An exposed histidine marks this site on Wag31, a cell wall synthesis protein from Mycobacteriaceae. It sits where a short helix gives way to an extended loop, beside a hydrophobic patch bordered by acidic and basic side chains.

Target sequence: MPGLRPKPPVIHSPGDNGPRRVTDTVALMGDSDVTAEDLRNATFDKPPWNKRGYEEKPVHDFLALAARRLDGRGHLSADDVRHVRFNKPRIGKRGYDTAQVDALLEKIAAAIDRLDA

The starting design is an 84-residue minibinder: QSEELRILEEIRQEVLNSISGEERKEVEEKYPYEIFLYNLDKTIDELRKDLELVKSGKLSPDEIVNVLHNVRMQMVKYKDALDW

Predicted complex (target, then binder):
Amino acid sequence: MPGLRPKPPVIHSPGDNGPRRVTDTVALMGDSDVTAEDLRNATFDKPPWNKRGYEEKPVHDFLALAARRLDGRGHLSADDVRHVRFNKPRIGKRGYDTAQVDALLEKIAAAIDRLDA
Amino acid sequence: QSEELRILEEIRQEVLNSISGEERKEVEEKYPYEIFLYNLDKTIDELRKDLELVKSGKLSPDEIVNVLHNVRMQMVKYKDALDW
Repeated sequence: MPGLRPKPPVIHSPGDNGPRRVTDTVALMGDSDVTAEDLRNATFDKPPWNKRGYEEKPVHDFLALAARRLDGRGHLSADDVRHVRFNKPRIGKRGYDTAQVDALLEKIAAAIDRLDA
Repeated sequence: QSEELRILEEIRQEVLNSISGEERKEVEEKYPYEIFLYNLDKTIDELRKDLELVKSGKLSPDEIVNVLHNVRMQMVKYKDALDW
């Protein structure tokens, strides 16, 4: 059936307050740094079914500290971001995909370095 | 002046003062560069328990560094709460 078209990707207008996937944020960041709003709205996929990810709450708590830095406040350093690790979740929980979280952390550390430069 | 920040600084100093001169030197050399395990459940009361583990002599230098990093993370949290 060659008449089926894939729907074009939906890019929300500014002011859309729905959750955003981290892959959307990373894909859109070409020439610009992540923002505090990106961190506050970040969501992550679950890891592959045969792997455990990062425990969810510590990731969110850490991203909140980082978001404050990107707002021009707060005290989290780029070194804190580069050196942080997160526990695996408890049995029965899958957590957040580690590759997605790690990719965002790299962008955060770079953004904090640019603020401090 | 935040009371929590004062208590956290006291815990940090007690951790460092509870270890030997050679072990303390190793901890201080590692502290700024080691990967650390962030633990959101570390309250001040739990950091006091970690201090007791340091005093017992049963923690490795890497584990002591991790305690210090988590004290720092709580300090960041309380400092950030004061920045409005």

Every structure here is predicted, and every statement about binding rests on a computed assessment of the interface, with nothing measured.

In the starting model, binder loop residues I35 to Y38 run alongside target H83 to N87, pairing backbone to backbone. The binder's fourth helix lies across target L65, H75 and L76, with salt bridges to target R68 and D80. This design is the current lead until a mutant outranks it.

The first mutant, E34D, ranks far lower than the start. Binder E34, in the loop, only grazes target H83, yet with aspartate there the binder cannot be placed reliably. The charge is the same and the side chain is just one methylene shorter, so the contacts do not explain the loss.

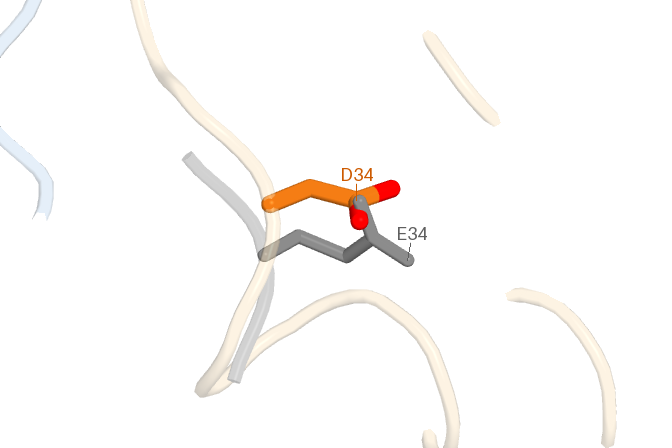
Binder substitution E34D, with no target residue near enough to draw; close-ups show the old side chain in gray, the new one in orange and target residues in blue. These views use one predicted model apiece and draw its polar contacts as dashes; only those that persist from model to model count as bonds in the text.

M73Y, on the fourth helix, comes out far behind in the prediction. Binder M73 rests against target L76 and D80, and the tyrosine mutant has no dependable bound arrangement. A flexible methionine can probably follow this surface in a way that a broad, rigid ring cannot.

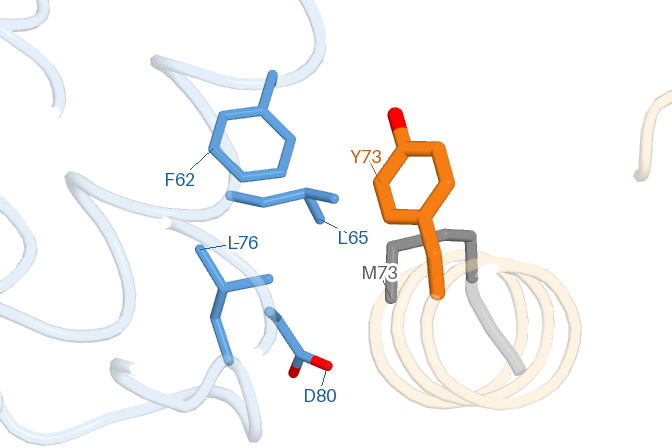
M73Y among target F62, L65, L76 and D80.

With L37V and E46I together, predicted affinity decreases sharply. Binder L37 lies against target R85, F86 and N87, while E46, on the binder's third helix, has no consistent contact with the target. The mutant's placement is uncertain, and this comparison cannot separate the shortened loop side chain from the lost helix charge.

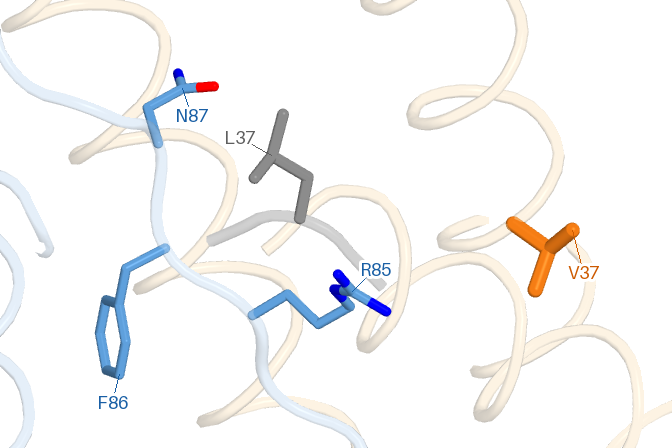
L37V, overlaid on the earlier design's pose, with target R85, F86 and N87.

L40P ranks far higher and becomes the current lead. Leucine at this binder loop position touches only target D61, whereas proline meets both P58 and D61. Nearby, binder Y38 gains contact with target D61, and the backbone of binder Y33 forms a hydrogen bond to target H83. The compact ring seems to fit against the target helix, and its restricted backbone may steady the whole loop.

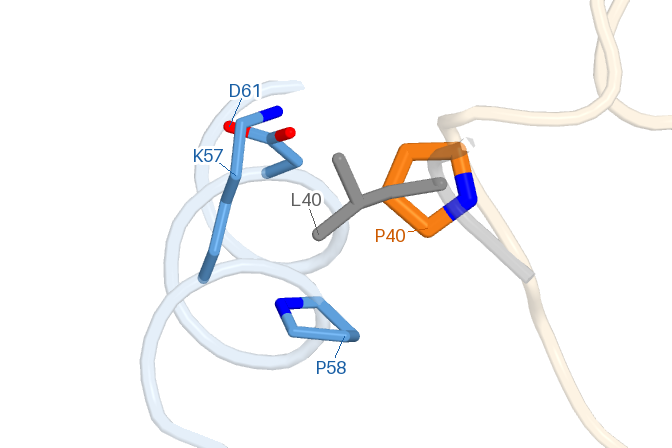
L40P beside target K57, P58 and D61.

Y38A causes a large decrease in predicted affinity. In the current lead, binder Y38 nestles among target P58, D61, F62, V84 and F86, and its backbone pairs with that of R85. Alanine merely brushes V84 and R85. Binder L37 also loses target N87, and binder D41 ends up near the like charge of target D61. The aromatic ring appears to anchor the loop in a largely hydrophobic hollow that a methyl group cannot fill.

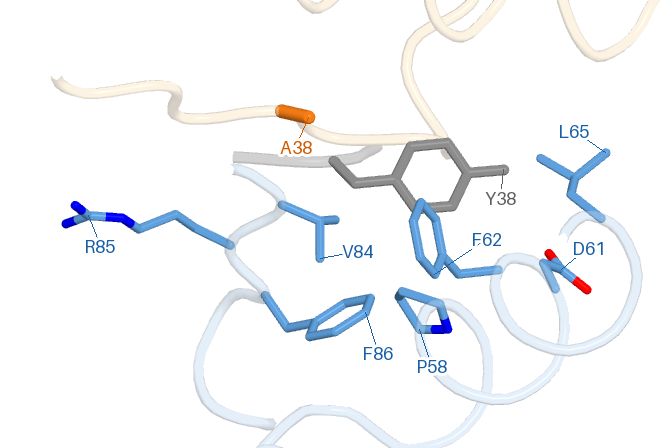
Y38A with target P58, D61, F62, V84, R85 and F86.

The mutant combining F36N and D80E ranks far below the current lead. Binder F36 contacts target D80, H83 and V84, with backbone hydrogen bonds to H83 and R85. The binder's own D80, on the fourth helix, forms a salt bridge with target R68 and hydrogen bonds with H75. No trustworthy complex emerges once both change. Losing the ring or lengthening the acid could each be responsible.

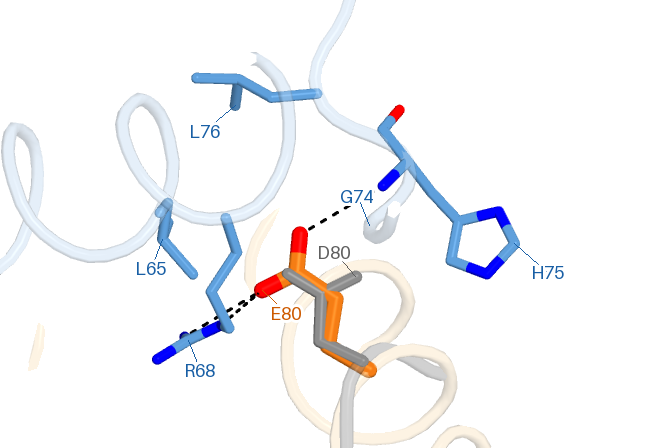
Binder D80E near target L65, R68, G74, H75 and L76.

F36S alone comes out far behind in the prediction. Serine keeps the backbone hydrogen bond with target R85 but loses the one with H83, along with the ring's packing against target D80, H83 and V84. Binder Y33 also lets go of target H83, and binder D41 approaches target D61. A small polar side chain seems unable to hold this part of the loop against the histidine.

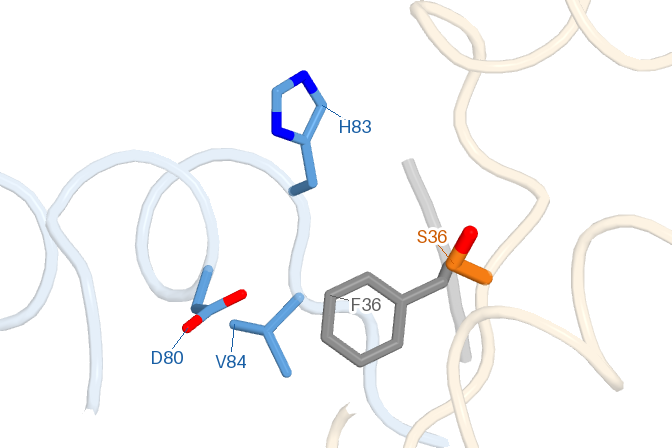
F36S facing target D80, H83 and V84.

V76I leaves predicted affinity about the same, and the current lead keeps valine. Either residue at this position on the fourth helix touches target L65, H75 and L76. The patch apparently has room for an extra carbon, but the larger side chain reaches no new partner.

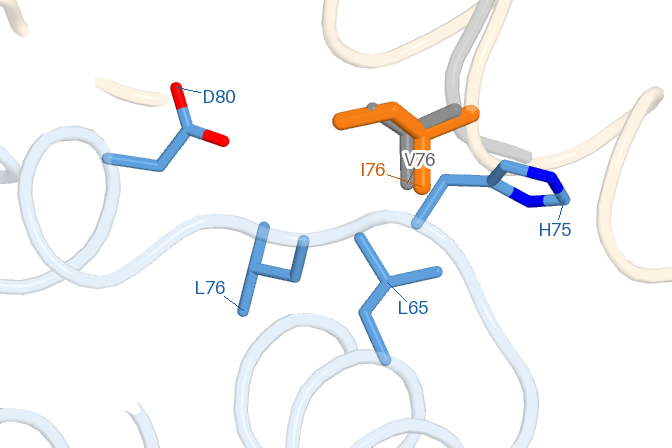
V76I against target L65, H75, L76 and D80.

Predicted affinity decreases greatly with the binder substitution D80K. The aspartate pairs with target R68, lies against G74 and hydrogen bonds to H75, including its backbone. With lysine, the model finds no convincing way to seat the binder. The likely reason is that a positive charge now faces the arginine, and the carboxylate that accepted hydrogen bonds is gone.

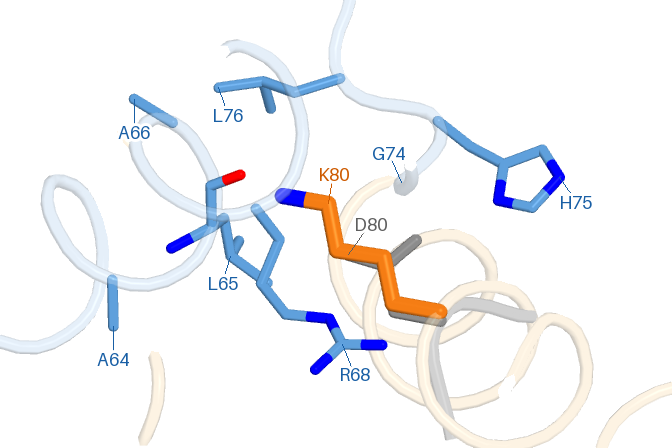
Binder D80K, overlaid on the earlier design's pose, with target L65, R68, G74, H75 and L76.

Y38L ranks much lower than the current lead. Leucine does not take over the tyrosine's place by target P58, F62 and F86. It instead contacts target D80 and H83, which binder F36 gives up, and its backbone pairs with H83 and R85. This suggests that the loop slips by two residues along the target. As with alanine, a nonpolar side chain without the ring seems insufficient for the original hollow.

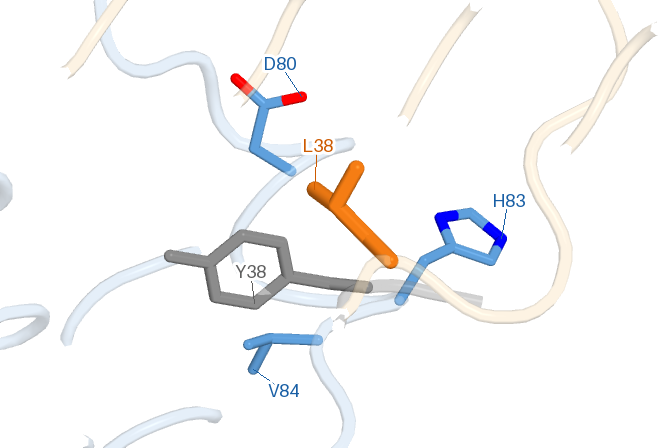
Y38L, with the old binder overlaid on the new pose, near target D80, H83 and V84.

Y33T comes out ahead in the prediction and joins L40P in the current lead. The backbone of binder Y33 hydrogen bonds to target H83, whereas threonine only skims that residue, and binder L37 loses its contact with target N87. These losses do not account for the gain. Threonine may suit the loop's own conformation better, though that is conjecture.

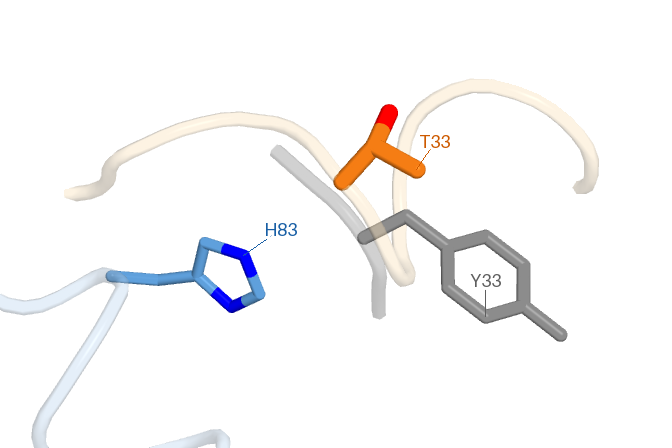
Y33T next to target H83.

Pairing I35K with F36I decreases predicted affinity by a wide margin. Lysine preserves the contacts of binder I35 with target H83 and R85 and adds a hydrogen bond to the backbone of target R82. Binder I36 retains the backbone pairing but loses the phenylalanine's packing against target H83 and V84, and binder D41 again nears target D61. The missing ring is a plausible cause given F36S, but neither substitution is tested alone.

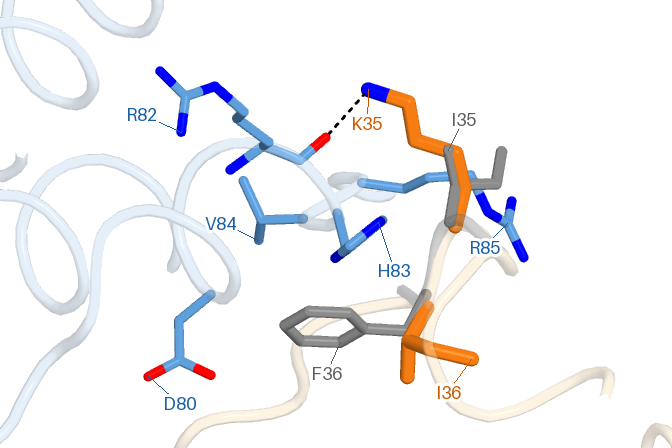
I35K and F36I with target D80, R82, H83, V84 and R85.

F36E with W84N falls far behind in the prediction. Binder E36 loses both the backbone pairing and the packing around target H83, leaving only a glancing contact with N87. Binder I35 also comes away from target H83 and R85, so the loop looks displaced. At the binder's C terminus, W84 hardly reaches target R68 and R73, and asparagine is similarly marginal at R68. The contacts point toward position 36, without excluding a contribution from 84.

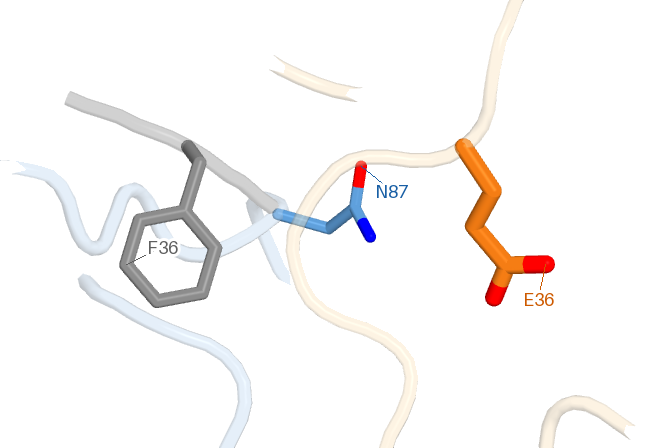
F36E, with the old binder overlaid on the new pose, beside target N87.

Predicted affinity increases with I19L and H69R, and both pass into the current lead. Binder position 19, in a loop, makes no lasting target contact as either residue. H69 on the binder's fourth helix makes none either, but arginine reaches target D79 and D80 to form salt bridges and leans on H83. Binder M73 also gains contact with target F62. A long cationic side chain suits this acidic pair and is the more visible explanation, although I19L could contribute through the fold.

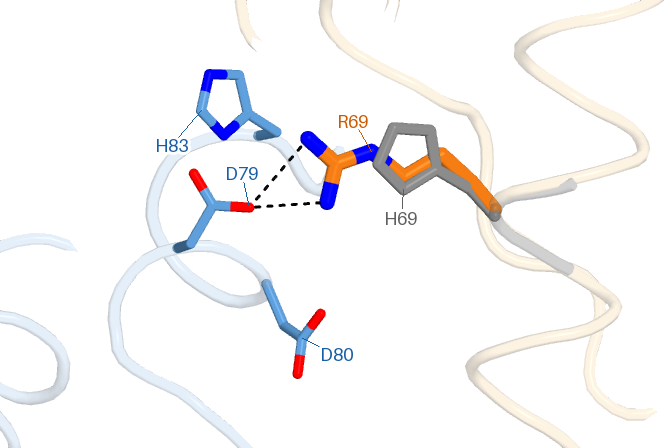
H69R with target D79, D80 and H83.

I35M ranks about level with the current lead and is not kept. Methionine lies against target H83 and R85 just as isoleucine does, while binder L37 regains target N87. This loop position seems to accept either a branched or an unbranched hydrophobic chain.

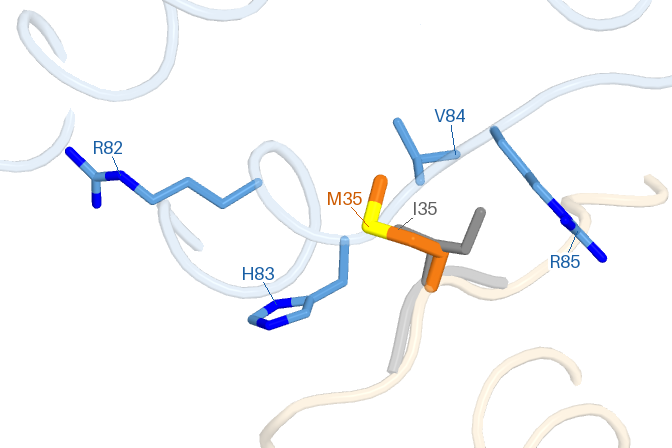
I35M alongside target R82, H83, V84 and R85.

The mutant carrying F36S and W84Q ranks far lower. This time binder S36 keeps its backbone hydrogen bonds with both target H83 and R85, but the packing against H83 and V84 is gone, and binder R69 loses its salt bridge to target D80. Binder position 84 only trades a faint contact with target R73 for one with R68. The result agrees with F36S alone and suggests that backbone pairing cannot make up for the ring, though W84Q is not isolated.

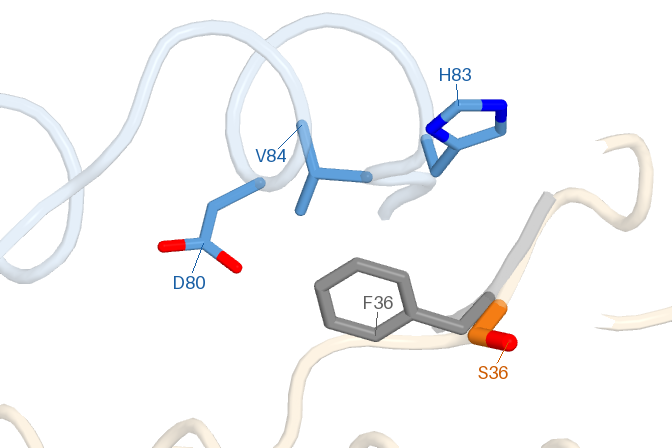
F36S shown with target D80, H83 and V84.

L37V on its own makes little difference to predicted affinity, so leucine stays. Binder L37 touches target R85 and F86, while valine touches F86 and N87, and binder K77 picks up a contact with target L65. This tolerance casts suspicion on E46I in the earlier double mutant, although the binder has changed elsewhere since that comparison.

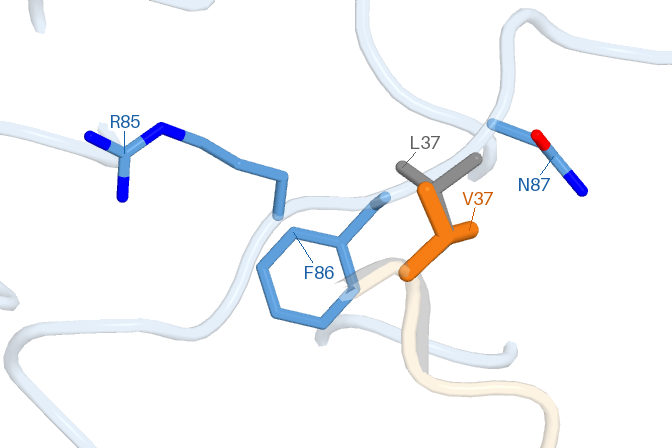
L37V beside target R85, F86 and N87.

The best design overall carries I19L, Y33T, L40P and H69R. It ranks far higher than the start, and its interface is predicted with confidence.

Final sequence: QSEELRILEEIRQEVLNSLSGEERKEVEEKYPTEIFLYNPDKTIDELRKDLELVKSGKLSPDEIVNVLRNVRMQMVKYKDALDW

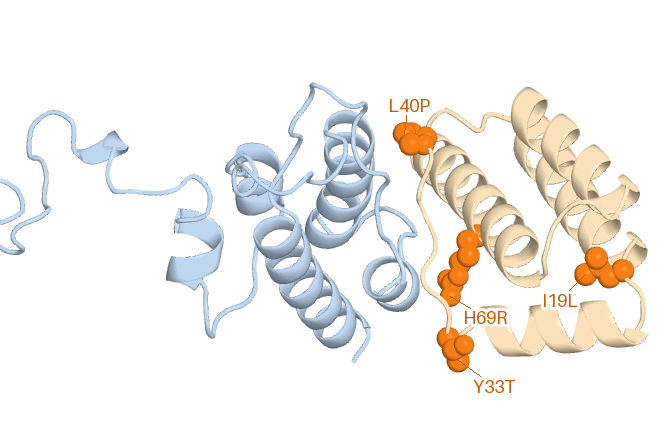
The whole final complex, with the target in pale blue, the binder in pale orange and side chains that differ from the start as orange spheres.

Against this target, the predictions favor a binder loop that pairs its backbone with target H83 and R85 and presents two aromatic rings. Binder F36 covers target H83 and V84, and binder Y38 fills the hollow lined by target P58, F62, V84 and F86. Proline is favored at binder position 40, against target P58 and D61. Binder positions 35 and 37 tolerate the similar hydrophobic residues tried singly, and threonine is preferred to tyrosine at 33 for reasons the contacts leave open.

On the fourth helix, the favored pattern is a hydrophobic center flanked by complementary charges. Binder M73 and valine or isoleucine at 76 cover the patch formed by target F62, L65 and L76. To one side, binder R69 and R72 meet the acidic region at target D79 and D80, and to the other, binder D80 engages target R68 and H75. The predictions argue against removing the ring at binder position 36 or 38, placing tyrosine at 73, reversing the charge at 80, or shortening E34 to aspartate, even though that glutamate scarcely meets the target.